# Substitutions in a nanobody designed against L-carnitine dehydrogenase

The target was L-carnitine dehydrogenase from Alphaproteobacteria.

Target sequence: MNDALFQSAFRVLPDWVDYNGHMGDFAYGIAFSRSVTALMEEIGLGEAYRAENQATLYTLEMRIGYQRECHEGDAFTVATRVLAVDAKRMHLYQEMLDESGERLAWCEQVLLHVARKSGKPKAAPFPPVAAAHLQEMEMAQRDIPYPDWLNRRTGLG

Starting nanobody, numbered sequentially along the chain: EVQLVESGGGVVQPGGSLRLSCAASGFTFSEYNMYWYRQAAGIERELIASIDTKGRTWYVKSVKGRFTISRDNSENTMYLQMNSLRAEDTGLYYCATLLRRRGSKKPEPHWGQGTLVTVSS

Predicted structure:
Amino acid sequence: MNDALFQSAFRVLPDWVDYNGHMGDFAYGIAFSRSVTALMEEIGLGEAYRAENQATLYTLEMRIGYQRECHEGDAFTVATRVLAVDAKRMHLYQEMLDESGERLAWCEQVLLHVARKSGKPKAAPFPPVAAAHLQEMEMAQRDIPYPDWLNRRTGLG
Amino acid sequence: EVQLVESGGGVVQPGGSLRLSCAASGFTFSEYNMYWYRQAAGIERELIASIDTKGRTWYVKSVKGRFTISRDNSENTMYLQMNSLRAEDTGLYYCATLLRRRGSKKPEPHWGQGTLVTVSS
């Protein structure tokens, strides 16, 4: 378990499986998205911040690879890595890992910080606490390997 | 009381250099990460560089390779060496740190007054 990565724990919910008890492709996306919500709480973009500032993260891109099935009640973690951050955006790489550490699925996301001004959503710089957390995570995680096959089209290019 | 005082701003031609300083007092400087922000006219402040307590650095893409952040813990001072300056680097430059006040659950940003950098031909 790599302590430098942000981790969220889950179990496969009854509503997440098909007739055969296999986690459906949509449910992997739910888990990855909920782990981003958990990250937002950790870095100062949580529910209180969002309500106070009429702010959120828009998902600009999401790419999921499915590698192994899992079943109702199975425990897993999502490990989230900050690949890059700029003034208004973050690029994340996530892995869904079973209890033995084997990868079940992976996800890349590009997210944009948006705040409403005069009732209209607009891209905005991260608030100072969130900016500090994100760049600290990127710095701490720089030497952790990630797959060479990641598509370079997803990112902050 | 916490104080951050920026200096070294001025008017410079494109391609020129400036070195900004941030003198810090009222907290144990060596125990806190330090940040440079930039604010251009009409936009919100944006983080452009950071340096942690171990000397590791981070830069936004637009300044990486041109700007160098450093700190001198014996002088309670942070620096920003700015080379190859461009018109888009014009703005107010703020130093910042995050401190937790007594009784607070969250760190809060503390800012200097800013120093103006103008890059013009």

All structures and binding changes described here were computational predictions, not experimental observations.

Mutant 1. The nanobody received aspartate in place of Trp58, threonine in place of Pro107 and valine in place of Pro109, and ranked far worse than the parent sequence. Trp58, in CDR2, had rested against the target's Val85, Gln135 and Met139, while in CDR3, Pro109 had met Pro128 and Pro107 had grazed Val129. The mutant had no reliable pose, perhaps partly because a small acid suited a greasy patch poorly.

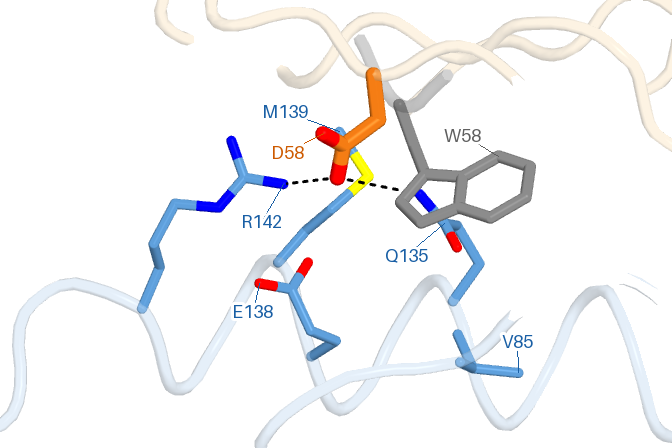
Aspartate in place of Trp58 near target Val85, Gln135 and Met139, with the old side chain gray, the new one orange and target residues blue. The close-ups each come from a single predicted structure, whose polar contacts are dashed; only those that persist from model to model count as bonds in the text.

Mutant 2. Phenylalanine in place of Ser50 was predicted to diminish binding sharply. This CDR2 serine had hydrogen-bonded to the target's Gln135. A phenyl ring cannot make that bond and probably needed too much room, and no convincing complex emerged.

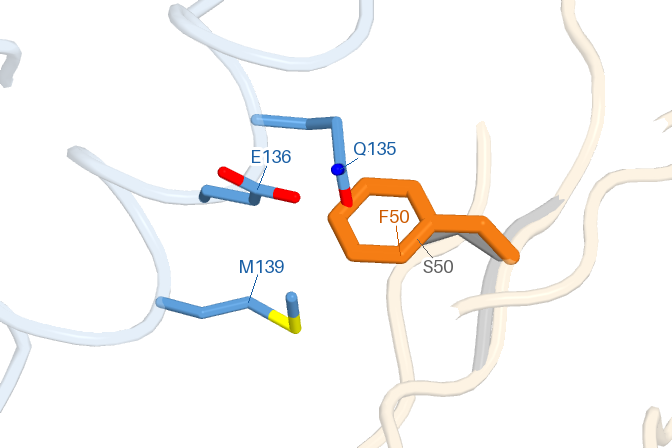
Phenylalanine in place of Ser50, overlaid on the parent pose beside target Gln135, Glu136 and Met139.

Mutant 3. Arginine in place of Tyr35, tyrosine in place of Trp58 and tryptophan in place of Leu98 were together expected to hurt badly. Tyr35, in CDR1, had lain against the target's Ala132 and hydrogen-bonded to Glu136, and Leu98 had touched target Val129. With contacts in all three loops altered and the pose uncertain, no single substitution could be blamed.

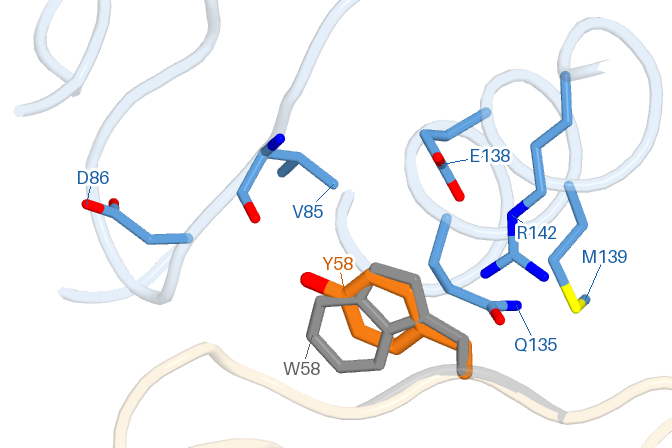
Tyrosine in place of Trp58, overlaid on the parent pose near target Val85, Gln135 and Met139.

Mutant 4. With asparagine in place of Asp52, glutamine in place of Lys54 and serine in place of Leu99, the nanobody ranked much worse. Asp52 had only brushed the target's Met139, and the other two had no steady partner. These sparse contacts did not explain why the mutant could not be placed reliably.

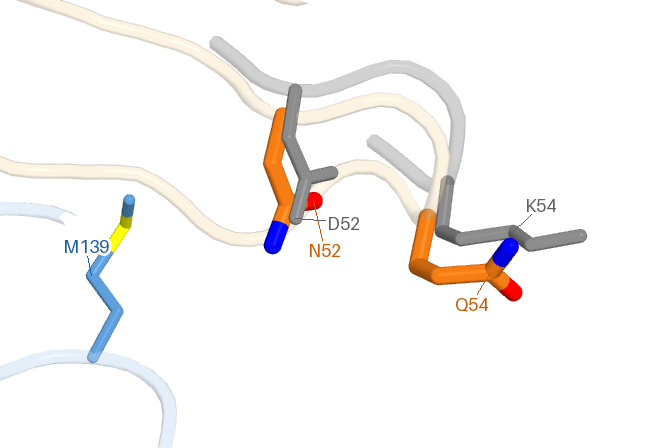
Asparagine in place of Asp52 and glutamine in place of Lys54, with target Met139.

Mutant 5. Arginine in place of Asn33, glutamate in place of Ser50 and leucine in place of Pro109 were predicted to be very harmful. Asn33 and Ser50 had hydrogen-bonded to the target's Glu136 and Gln135, respectively, and Pro109 had sat against its Pro128. Longer, charged side chains may have crowded that target helix, though there was no trustworthy pose to check.

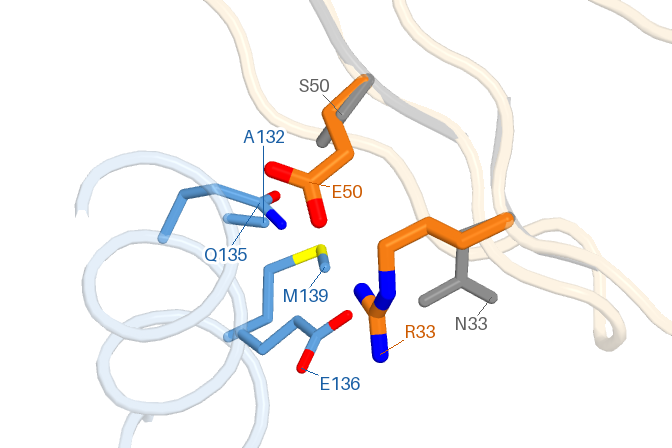
Arginine in place of Asn33 and glutamate in place of Ser50, overlaid on the parent pose near target Gln135 and Glu136.

Mutant 6. Asparagine in place of Ser50 ranked far worse. Although an amide could in principle have kept serine's hydrogen bond to target Gln135, the binding mode became uncertain. All three replacements tried here were larger than serine, suggesting that size mattered and polarity alone was not enough.

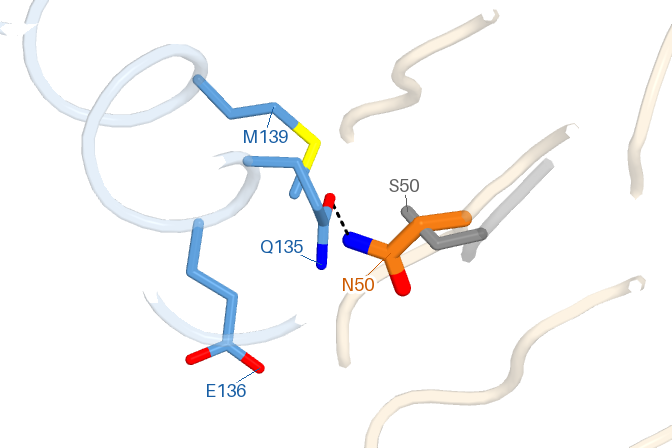
Asparagine in place of Ser50 beside target Gln135, Glu136 and Met139.

Mutant 7. Asparagine in place of Tyr35, with glutamine in place of both Trp58 and Leu98, was predicted to diminish binding greatly. The original side chains had covered nonpolar target residues, including Val85, Val129, Ala132 and Met139. Polar amides were probably poor partners for that surface, and no dependable pose was found.

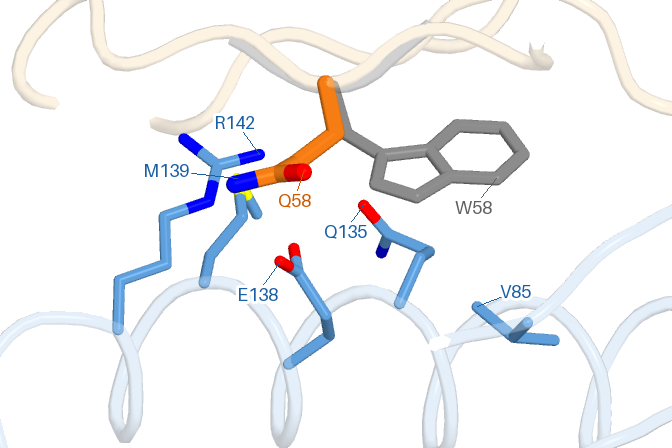
Glutamine in place of Trp58, overlaid on the parent pose near target Val85, Gln135 and Met139.

Mutant 8. Combining threonine in place of Asn33, glutamate in place of Tyr35 and tyrosine in place of Trp58 was expected to hurt severely. Both hydrogen-bond partners of the target's Glu136 were replaced, one by a like charge. Repulsion was a plausible cause, but the complex was too uncertain to show it.

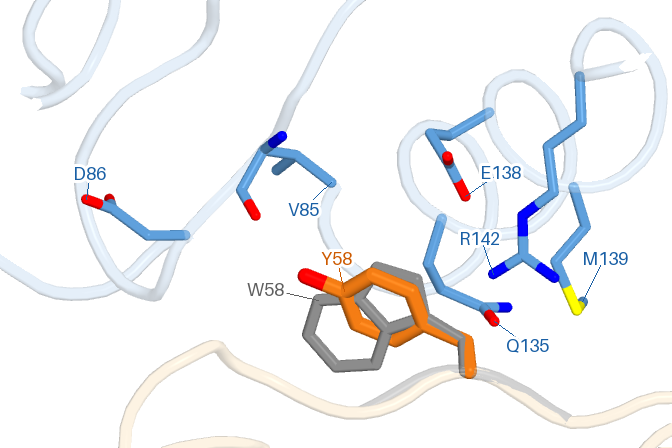
Tyrosine in place of Trp58, superimposed on the parent pose with target Val85, Gln135 and Met139.

Mutant 9. Proline in place of Arg56, tyrosine in place of Trp58 and methionine in place of Pro109 ranked much worse. Arg56 had only skimmed the target's Met139 and Ala140, but proline may have distorted CDR2, while the other substitutions altered packing residues. Like both earlier mutants carrying Tyr58, this one lacked a reliable pose, though that tyrosine was never tested alone.

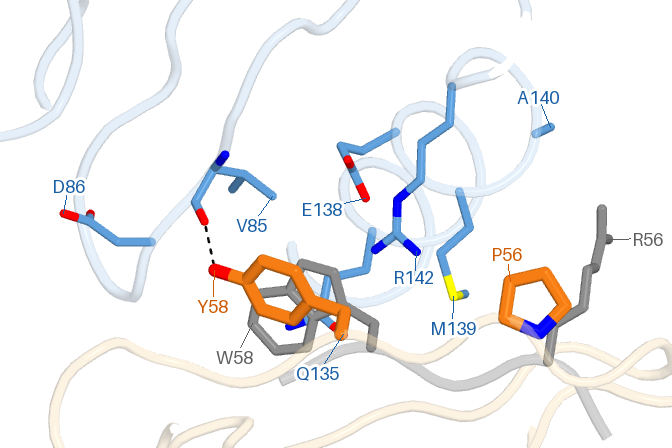
Tyrosine in place of Trp58 and proline in place of Arg56 near target Val85, Met139 and Ala140.

Mutant 10. Histidine in place of Tyr35, isoleucine in place of Trp58 and proline in place of Lys106 were predicted to boost binding, and this mutant replaced the starting design as the parent sequence. His35 kept tyrosine's contacts and also packed against target Glu136. Ile58 held the target's Gln135 and Met139 while trading Val85 for Glu138, and Pro106 lightly reached its Glu41 and Glu42. The pose shifted: the nanobody's framework Tyr37 gained a hydrogen bond to the backbone of target Pro128, and framework packing on target Ala87 and Pro125 disappeared. Smaller side chains may have let the nanobody settle along the helix, but no substitution could be credited individually.

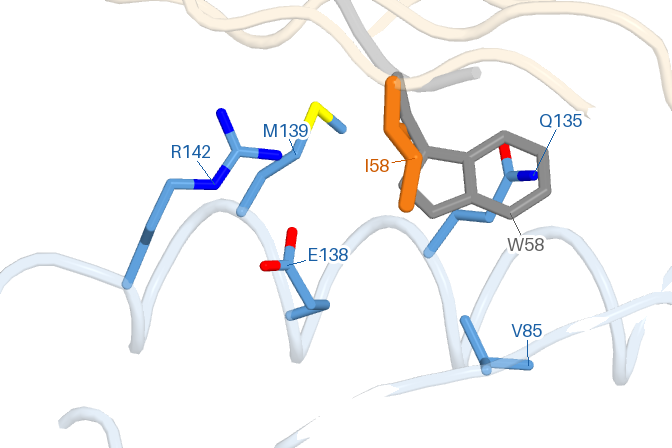
Isoleucine in place of Trp58 near target Val85, Gln135, Glu138 and Met139.

Mutant 11. Valine in place of Ile51, lysine in place of Thr57 and aspartate in place of Pro107 ranked far worse than the new parent sequence. Val51 still grazed target Met139, but Lys57 lost threonine's backbone hydrogen bond to target Arg142. Asp107 exchanged proline's packing on target His133 for a backbone hydrogen bond. Ser50 also let go of target Gln135, and His35 of target Ala132, losses that apparently outweighed gains elsewhere.

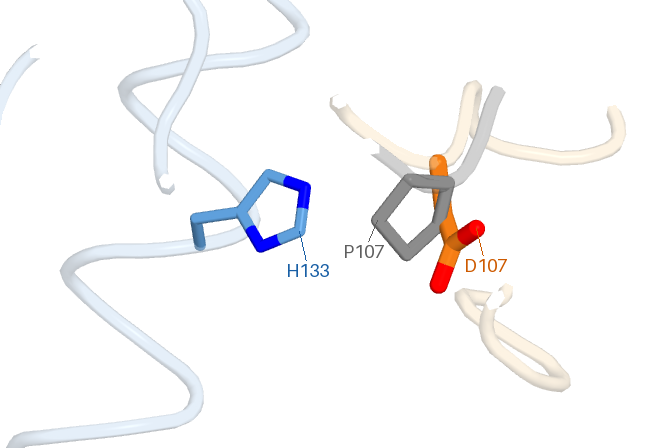
Aspartate in place of Pro107 beside target His133.

Mutant 12. Tyrosine in place of His35, glycine in place of Leu98 and lysine in place of Pro106 were predicted to be highly harmful. Two substitutions restored starting residues, while glycine removed a side chain that had covered the target's Ala132 and His133. Lost packing and a looser CDR3 might explain the absence of a clear pose.

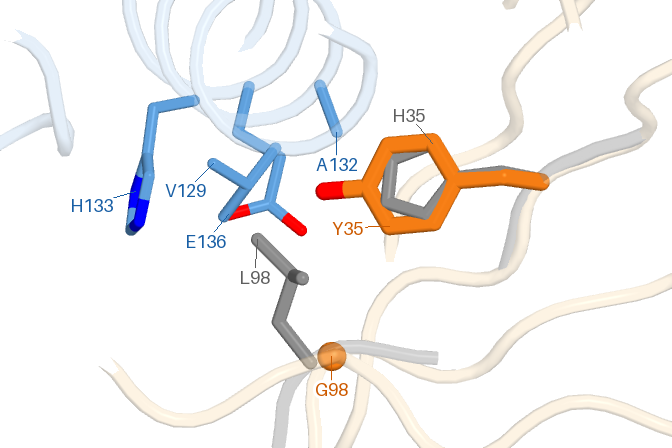
Tyrosine in place of His35 and glycine in place of Leu98, overlaid on the parent pose near target Ala132, His133 and Glu136.

Mutant 13. Proline in place of Arg56, isoleucine in place of Leu98 and lysine in place of Pro106 were expected to hurt greatly. In the parent sequence, Arg56 had packed on target Met139, hydrogen-bonded to its backbone and formed a salt bridge with target Asp143. Proline could supply neither polar interaction, although the CDR3 substitutions may also have contributed to the unresolved pose.

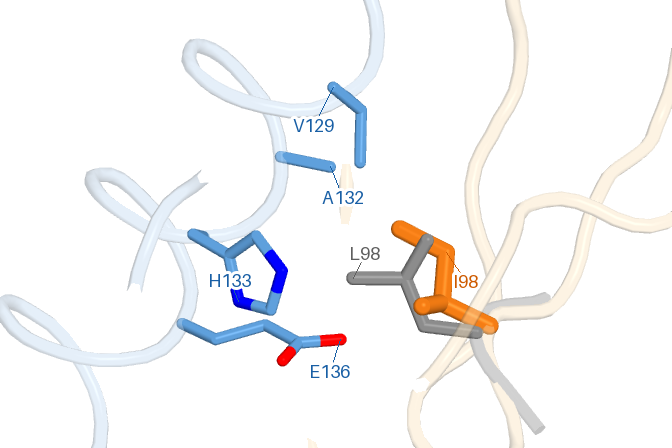
Isoleucine in place of Leu98, overlaid on the parent pose near target Val129, Ala132 and His133.

Mutant 14. Lysine in place of Pro107 was predicted to be helpful and was carried forward. Proline had leaned on target His133, whereas lysine merely brushed target Val129. However, the nanobody's Arg100 gained a salt bridge with target Glu42 and hydrogen bonds to that residue's backbone and to target His133. The benefit therefore seemed indirect, perhaps from a rearranged CDR3.

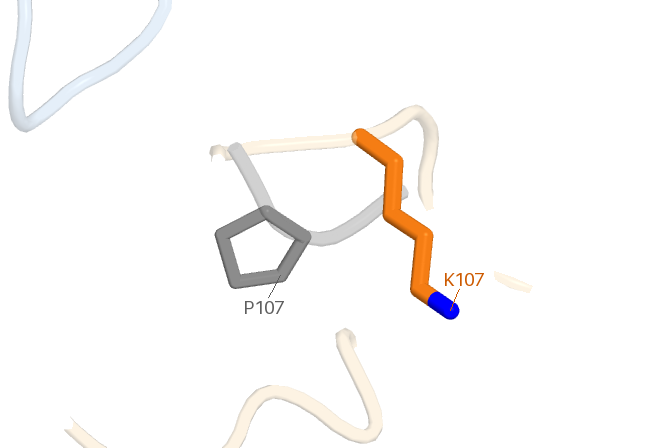
Lysine in place of Pro107, with the old nanobody overlaid on the new pose and no target residue close enough to draw.

Mutant 15. Arginine in place of Ser104 ranked far worse and was dropped. Neither side chain made steady contact with the target, so the contacts offered no explanation.

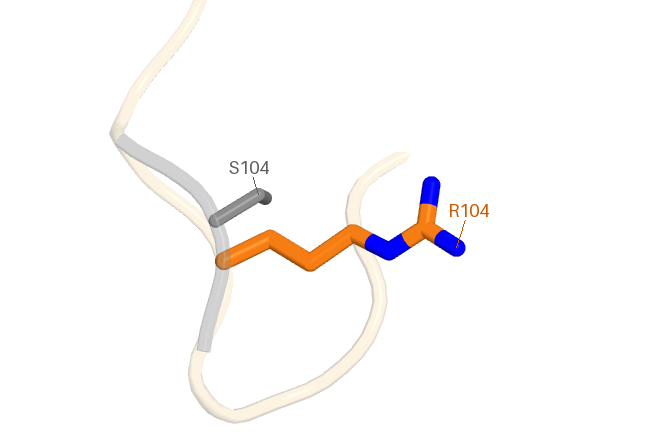
Arginine in place of Ser104, with no target residue near enough to show.

Mutant 16. Methionine in place of both Leu99 and Pro109, with arginine in place of Ser104, ranked better, and all three were kept. Met109 lay against the target's Pro128 and Val129, as proline had, while Met99 and Arg104 had no steady partners. Lys107 gained packing on target His133 and a salt bridge with target Glu136, and Leu47 reached target Ala132. Arg100 lost its recently gained hydrogen bonds. Since Arg104 alone had ranked far worse, one or both methionines probably made the difference.

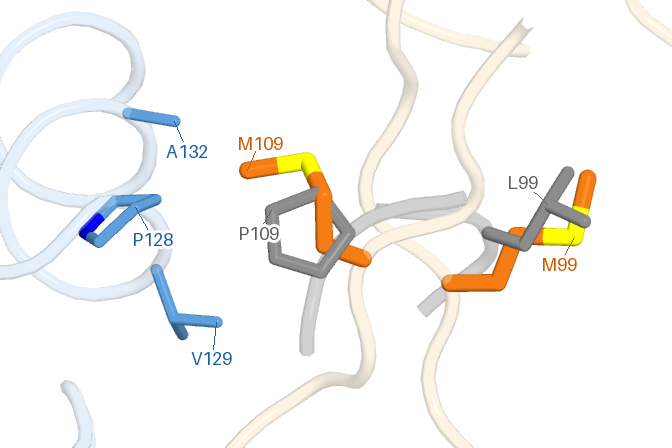
Methionine in place of Pro109 and Leu99, with target Pro128, Val129 and Ala132.

Mutant 16 was the best design overall and ranked far better than the start, with a confidently predicted interface. It carried His35, Ile58, Met99, Arg104, Pro106, Lys107 and Met109.

Final sequence: EVQLVESGGGVVQPGGSLRLSCAASGFTFSEYNMHWYRQAAGIERELIASIDTKGRTIYVKSVKGRFTISRDNSENTMYLQMNSLRAEDTGLYYCATLMRRRGRKPKEMHWGQGTLVTVSS

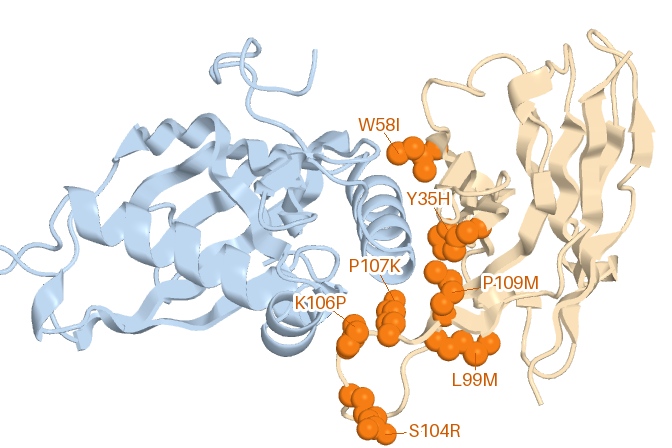
The whole final complex, with the target pale blue, the nanobody pale orange and side chains that differ from the start as orange spheres.

The predictions favored a nanobody lying along the target's helical stretch from Pro128 to Arg142. Medium-sized hydrophobic side chains did much of the packing: Ile58 on target Gln135, Glu138 and Met139, Leu98 on target Val129, Ala132 and His133, and Met109 on target Pro128 and Val129. The framework's Tyr37, Leu47 and Trp111 supported them.

Compact polar residues were favored at the center, where His35 hydrogen-bonded to target Glu136 and Ser50 to target Gln135. Arg56 and the backbone of Thr57 held the end of the helix, and the positive charges of Arg100 and Lys107 paired with the target's Glu42 and Glu136, respectively.

The clearest thing to avoid was a larger residue at nanobody position 50. The predictions also disfavored combinations containing a charge at 33 or 35, proline at 56, aspartate, glutamine or tyrosine at 58, or a replacement for Leu98, though none of these was tested alone. Extra positive charge in CDR3 depended on context, with Arg104 favored only alongside the two methionines.